The antibody Fv studied here covers a patch of an EthD domain-containing protein where helices meet a β-sheet. Nonpolar side chains line a hollow between them, bordered by an exposed helix and the target's N-terminus. Every structure and binding outcome described here is computed rather than measured.

Target sequence: MIKVVTLLFKKPGLSKDEFRDYYENHHCQLGEKYLAPHALRYVRRYPILAGDGADDPEFDVMMEVWFENYHAMESAMGEMTTETAQAELSEDEEKLFDRDRTQSFIVDECESDLDVAEAQRDQEEL

Starting Fv: VH: QVQLVESGGGVVRPGRSLRLSCAASGFTLKDDNMNWVRQAPGKGLEWVAYIRTNPSKTYYRDSVKGRFTISRDDSKNTLYLQMNSLRTEDTAVYYCARDINFDDDNRDSEDGTPVWGLGTTVTVSS VL: DIVMTQSPLSLSVTPGEPASISCRSSQSLQSYLRLNFLDWYLQKPGHSPQLLIYLATKRASGVPDRFSGSGSGTEYTLKISRVEAEDVGVYYCMQVLQFPYTFGQGTKLEIK

Predicted complex (target, then binder):
């Protein structure tokens, strides 16, 4: 499995509510159109920060897309380079994102086995 | 252990045909996208053709389109390049190559890394 | 077609010294997810090509950490922090964003 994480920044002049409403009600449908044949998951994660006076997060939404393998990711990305796809996507992206700040990366995921850790703690209490 | 072996190269006159074969061993061809890449004597690398795991999805460089046909026989674990109407500019070493195919299980191993054959020489001369 | 332009076309390096190879594309190699579909290959004398770097920055399995890739969009760089005798050969950048896939002209690296 390949998991791509993309940190996205709202276009200056949009409120956070305007950004989220447009993304969730309009732009994500374009993403779904092109990603659905290839992706296993397509998720947008909006930060919720605790505390008054806290700094704004460095990004406005974390987008996550999962693919079975490199071939699936390459197929999806290649399809989005067509003239038709670029015309649709560019129109919406100009309304929504500060594209110069976008950051994307494939993650190397390390997961703890919490069942094993819990069992080991119980053993030590004996 | 993962190996690609090309065959079917030779010396032919312009306008003739050749069929190149690429036998895969140590992996199952059906799960991989495949390339043909050529290199003219003393020249750089030139991509020729590509076939996806869906064998109806094929792509060619313009100079060979309509003359060359890439195909695969997954039951024989073999990739083919049918080259018709050969020209002197088709003279090259022809490599078959397995494309990148990594996931979270093989990212740090050679299993997802491209594999290239040793090449087979095609010479087109009068 | 996306044209890939490498610089320099040949490079002569004293062992232990750094080397740097540039690659420029005629259009952005970034996908919608902003990944850069640029690979680096080394072809050693008498051998088939081998992958060094993919997605502009990721070392392939078994590639020494003295090799690094950087860049985005239309400009990419391969760096070798300390050149060794085994690094001799021709280096190619390759775009794999869209068909037809295209290579740079190659950069021949020699030991002086």
């Amino acid at each position: 499995m390949i998991k791509v994480v993309t940190l996205l920044f709202k276009k200056p002049g949009l409120s956070k509510d305007e950004f989220r409403d447009y993304y969730e009600n309009h732009h994500c449908q374009l993403g779904e159109k092109y990603l659905a044949p290839h992706a296993l998951r397509y998720v947008r994660r909006y930060p919720i920060l605790a505390g008054d006076g806290a700094d704004d997060p460095e990004f406005d939404v974390m987008m996550e897309v999962w693919f079975e393998n490199y071939h699936a990711m390459e197929s999806a990305m290649g399809e989005m380079t067509t003239e038709t796809a670029q015309a649709e996507l560019s129109e919406d992206e100009e309304k929504l994102f500060d594209r110069d700040r976008t950051q994307s990366f494939i993650v190397d995921e390390c997961e703890s086995d919490l069942d094993v850790a819990e069992a080991q703690r119980d053993q030590e209490e004996l | 252990q993962v190996q690609l072996v090309e065959s079917g190269g030779g010396v032919v006159r312009p306008g003739r045909s050749l069929r190149l074969s690429c036998a895969a061993s140590g992996f199952t061809l059906k799960d991989d996208n495949m390339n043909w890449v050529r290199q003219a004597p003393g020249k750089g690398l030139e991509w020729v053709a590509y076939i996806r795991t869906n064998p109806s999805k094929t792509y060619y460089r313009d100079s060979v389109k309509g003359r060359f046909t890439i195909s695969r026989d997954d039951s024989k674990n073999t990739l083919y390049l049918q080259m018709n109407s050969l020209r002197t500019e088709d003279t090259a070493v022809y490599y078959c190559a397995r494309d990148i195919n990594f996931d979270d299980d093989n990212r740090d191993s050679e299993d997802g890394t491209p594999v290239w054959g040793l090449g087979t020489t095609v010479t087109v001369s009068s | 077609d996306i044209v890939m332009t490498q610089s320099p076309l040949s490079l002569s390096v004293t062992p232990g010294e750094p080397a740097s190879i540039s690659c420029r594309s005629s259009q952005s190699l970034q996908s919608y997810l902003r990944l850069n579909f640029l690979d680096w290959y080394l072809q050693k004398p008498g051998h088939s090509p081998q992958l060094l770097i993919y997605l502009a920055t990721k070392r392939a399995s078994g590639v020494p950490d003295r090799f690094s890739g950087s860049g985005s969009g239309t400009e990419y760089t391969l760096k070798i922090s300390r050149v060794e005798a085994e690094d001799v050969g021709v280096y190619y950048c390759m775009q794999v964003l869209q068909f037809p896939y295209t290579f740079g002209q190659g950069t021949k690296l020699e030991i002086k």

Numbering is sequential along each chain. Antibody residues are marked HC (heavy chain) or LC (light chain), and unmarked residues belong to the target. In the starting model, CDR-L1 places LC L33 in the hollow, among V4, M63, V65, F67 and M77, while CDR-H3 runs past Y70 and H71 to M1. Each mutant is built from and compared with the template, the best design so far.

The first mutant carries HC D32Y, and computed binding goes up. Both the old and new CDR-H1 side chains only graze H71. The neighboring HC N33, however, gains hydrogen bonds to H71, and the LC L33 backbone gains one to T6, while LC R34 loses its bond to the R99 backbone. The benefit may therefore be indirect, a better seating of the loop. This mutant becomes the template.

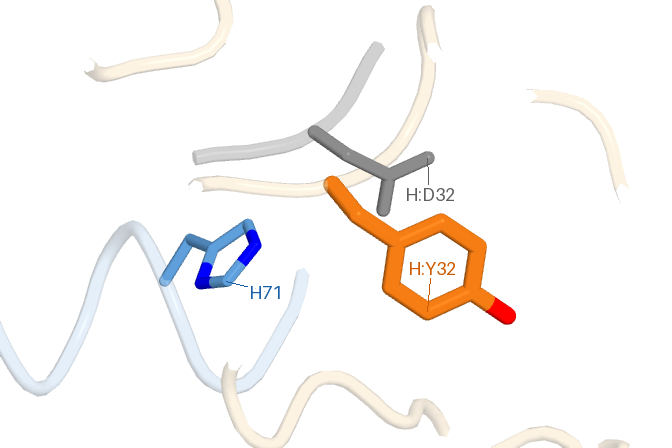
HC D32Y is shown beside H71, with the old side chain in gray, the new one in orange and target residues in blue. Throughout, dashed lines are the polar contacts of just the one model drawn; only those that persist from model to model count as bonds in the text.

With HC D104E, computed binding goes down sharply. The CDR-H3 aspartate lies against M1 and hydrogen-bonds to its backbone through both main chain and side chain. Glutamate keeps the charge but adds a methylene, and the mutant cannot be placed reliably on the target, so no new contacts are available to explain the loss.

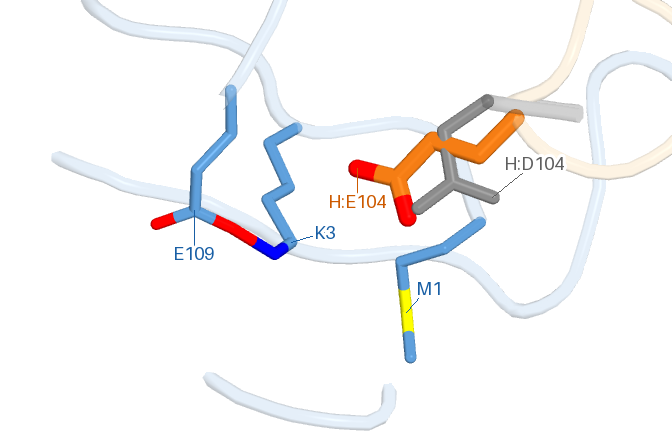
HC D104E is shown with M1, K3 and E109.

HC N101V/LC F37Q sends computed binding far down. HC N101 touches N69 and hydrogen-bonds to H71 and the Y70 backbone, while LC F37 rests on M73 and M77. Valine has no polar side-chain group, and glutamine is a poorer partner for methionines than an aromatic ring. Either mutation could explain why no dependable binding mode emerges.

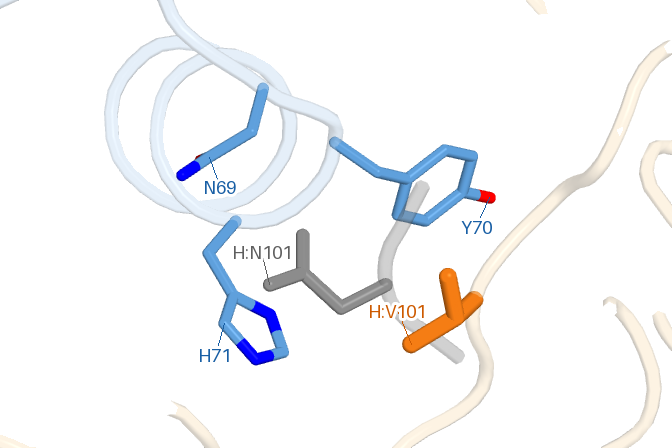
HC N101V is overlaid on the template's pose near N69, Y70 and H71.

HC R52K leaves computed binding about the same. In the template, this CDR-H2 arginine hydrogen-bonds to S75, which the shorter lysine hardly reaches. That bond appears dispensable, although contacts also shift elsewhere and may compensate. The template keeps arginine.

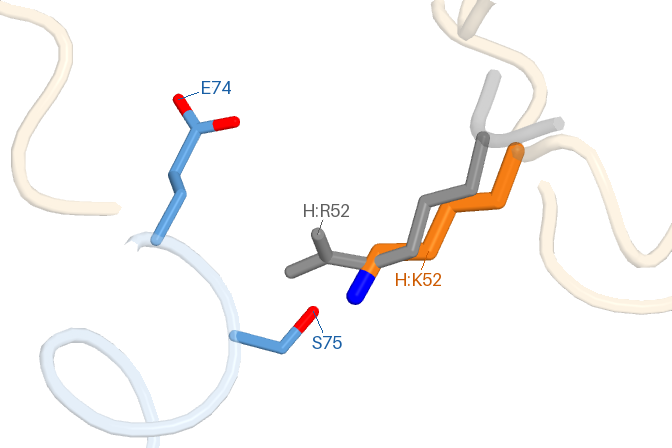
HC R52K is shown with E74 and S75.

At the same position, HC R52Y brings computed binding down steeply. The model no longer settles on a convincing complex. Since lysine is tolerated with little contact to S75, the likelier problem is a rigid, neutral ring replacing a flexible, positive side chain near the acidic E74.

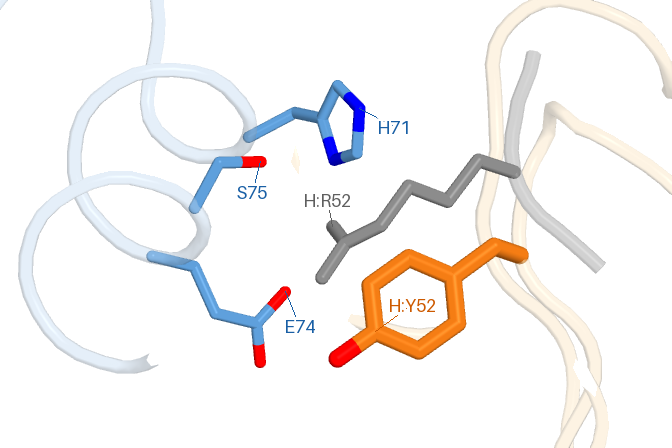
HC R52Y is shown with H71, E74 and S75.

For HC D104E/LC Y101W, computed binding goes up. The glutamate retains only the main-chain hydrogen bond to M1. In CDR-L3, tryptophan lies against E74, to which tyrosine had hydrogen-bonded. Elsewhere, HC D99 meets H71, HC D103 meets M1, and LC Q98 bonds to the T81 backbone. HC D104E alone was harmful, so the tryptophan seems to offset it in this setting, though the contacts do not show how. Both mutations enter the template.

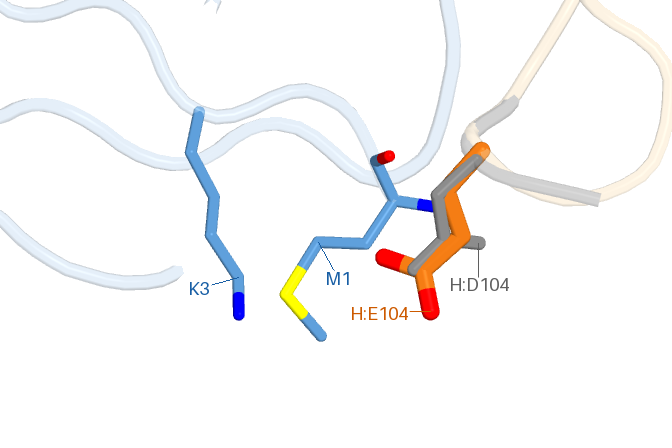
HC D104E is shown with M1 and K3.

Next comes HC I100V/HC N101T, and computed binding goes down by a wide margin. HC I100 leans on Y70 and bonds to H71 through its backbone, beside the hydrogen-bond network of HC N101. Both replacements are shorter, and the mutant's placement is uncertain. Reach may matter here as well as polarity, but the two effects cannot be separated.

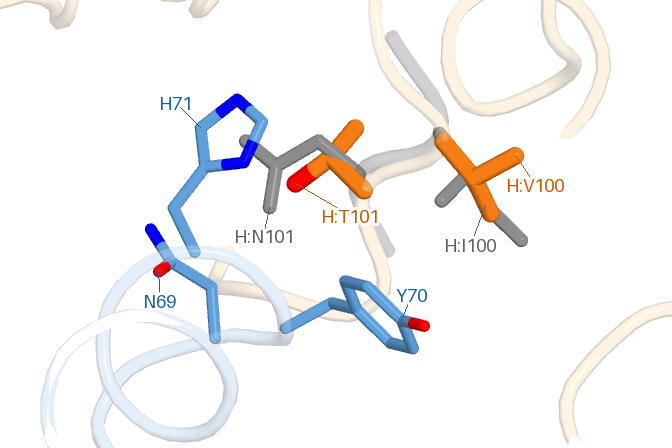
HC I100V/HC N101T is overlaid on the template's pose beside N69, Y70 and H71.

With LC L33W/LC L97Q, computed binding goes far down. Tryptophan keeps the leucine's nonpolar partners and also reaches target residues L35 and M80, but the backbone bond to T6 disappears, as does the bond from LC Y32 to H27. LC Q97 only brushes T81, where leucine had packed. The large ring may displace CDR-L1, or the weaker T81 contact may be costly. Touching more residues does not ensure a better fit.

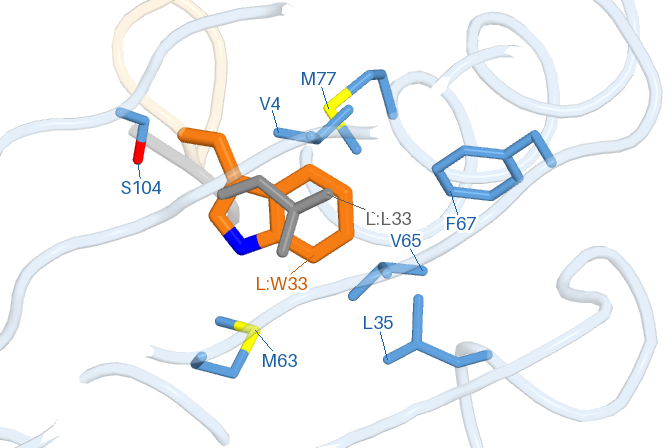
LC L33W is shown among target residues V4, L35, M63, V65, F67, M77 and S104.

HC N101D/HC D103Y takes computed binding down sharply. No trustworthy pose remains. Aspartate resembles asparagine in shape but lacks its hydrogen-bond donor, which could break the network at Y70 and H71. Tyrosine also adds bulk where HC D103 touches M1. Every replacement of HC N101 has fared badly, though always alongside another mutation.

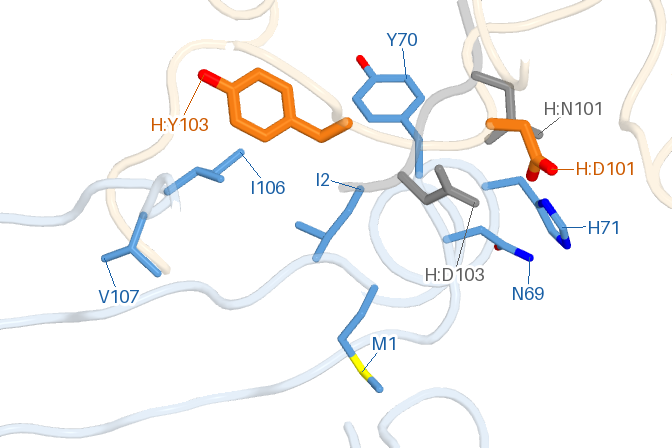
HC N101D/HC D103Y is shown with M1, I2, N69, Y70, H71, I106 and V107.

In the mutant HC D103S/LC V96I, computed binding goes down a long way. Serine still contacts M1, and isoleucine, like valine, only skims E74, now brushing Y70 too. HC E104 even gains a salt bridge to K3. These contacts do not account for the drop.

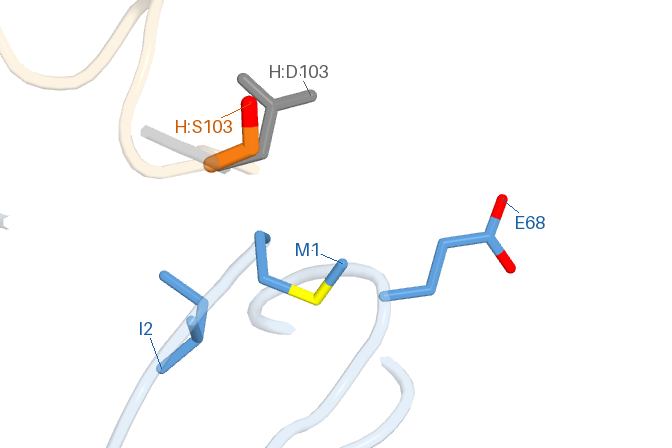
HC D103S is shown with M1, I2 and E68.

LC R34G makes computed binding go up. The arginine had packed against T6 and T102 and formed a salt bridge with E93, whereas glycine makes only glancing contact with R99, T102 and S104. Nearby, however, LC Q30 and the LC Y32 backbone gain hydrogen bonds to R99. Removing a bulky positive side chain near R99, or freeing the backbone, plausibly lets CDR-L1 settle more closely. The glycine is carried forward.

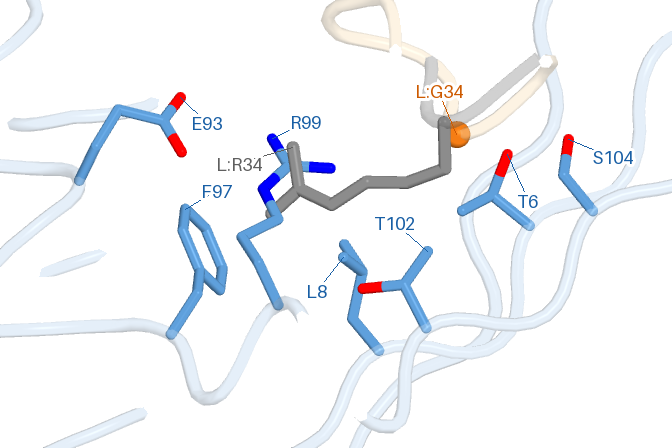
LC R34G is shown with T6, L8, E93, F97, R99, T102 and S104.

After LC L55D, computed binding goes down steeply. This CDR-L2 leucine covers Y70, and the aspartate mutant has no reliable docked arrangement. A carboxylate is costly to strip of water and probably suits the aromatic surface poorly.

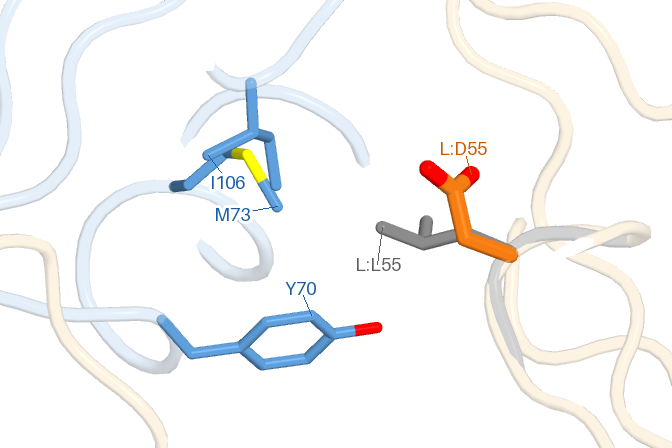
LC L55D is overlaid on the template's pose near Y70, M73 and I106.

The reversion LC W101Y leaves computed binding essentially level. Tryptophan by now scarcely contacts E74, while tyrosine hydrogen-bonds to it, as does HC Y50. In exchange, the HC R52 salt bridge to E74 and the LC Q98 bond to T81 are lost. Tryptophan stays in the template, but offers no clear advantage in this background.

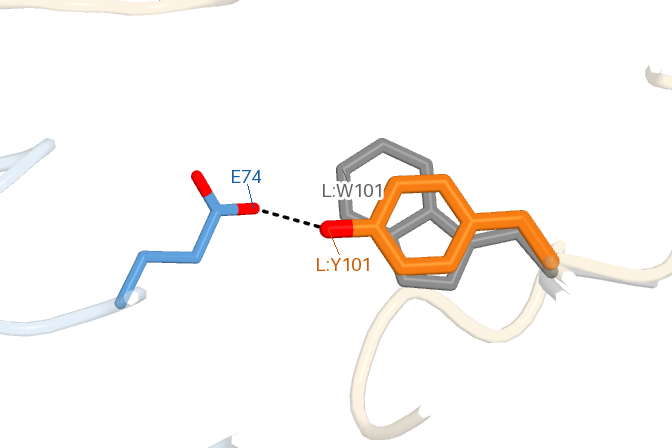
LC W101Y is shown with E74.

With HC R52K/HC F102W, computed binding holds roughly steady. Lysine bonds to S75 and forms a salt bridge with E79 in place of E74. Tryptophan preserves the phenylalanine's contacts with I2 and Y70, including the main-chain bond, and adds I106. There seems to be room for the larger ring, but neither mutation is kept.

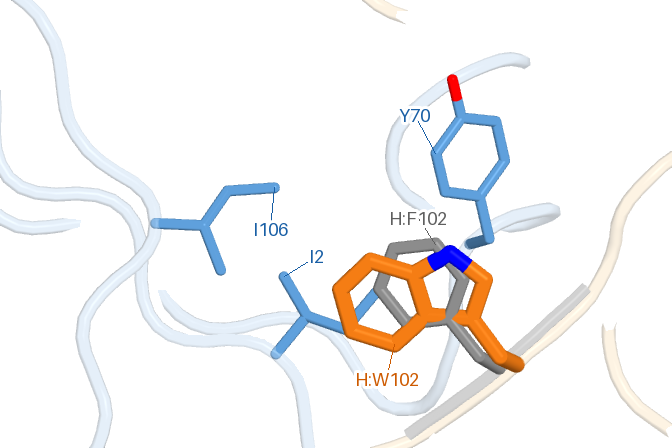
HC F102W is shown with I2, Y70 and I106.

The best design overall is HC D32Y/HC D104E/LC R34G/LC Y101W. Its interface is predicted with confidence, and its computed binding is far above that of the starting Fv.

Final Fv: VH: QVQLVESGGGVVRPGRSLRLSCAASGFTLKDYNMNWVRQAPGKGLEWVAYIRTNPSKTYYRDSVKGRFTISRDDSKNTLYLQMNSLRTEDTAVYYCARDINFDEDNRDSEDGTPVWGLGTTVTVSS VL: DIVMTQSPLSLSVTPGEPASISCRSSQSLQSYLGLNFLDWYLQKPGHSPQLLIYLATKRASGVPDRFSGSGSGTEYTLKISRVEAEDVGVYYCMQVLQFPWTFGQGTKLEIK

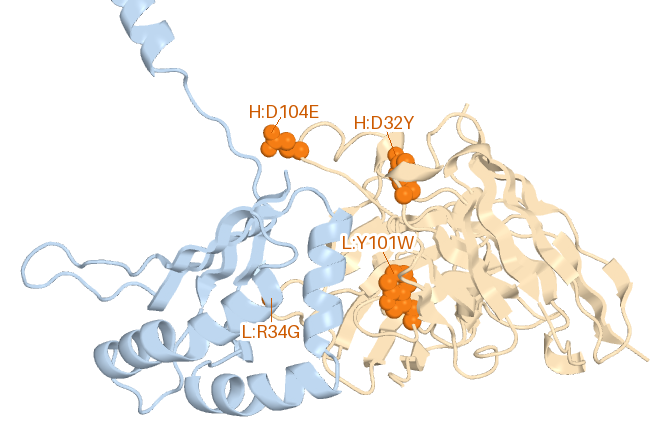
The whole final complex is shown with the target in pale blue, the Fv in pale orange and the mutated side chains as orange spheres.

For this target, the predictions favor a binder that both fills the nonpolar hollow and grips the helix at Y70 and H71. At the hollow, they favor a leucine at LC 33, supported by the aromatic LC Y32 and LC F37, with glycine at LC 34. At the helix, they favor nonpolar cover for Y70 from HC I100, LC L55 and an aromatic ring at HC 102, together with hydrogen bonds to H71 from HC N33 and HC N101, and tyrosine over aspartate at HC 32. Near E74, either arginine or lysine serves at HC 52, and in the final background either tyrosine or tryptophan serves at LC 101.

The predictions argue against a negative charge at LC 55, a tyrosine at HC 52, and HC D104E without the accompanying light-chain mutations. Paired mutations also suggest caution in replacing HC N101 or HC D103, enlarging LC L33, shortening HC I100, or making LC F37 or LC L97 polar.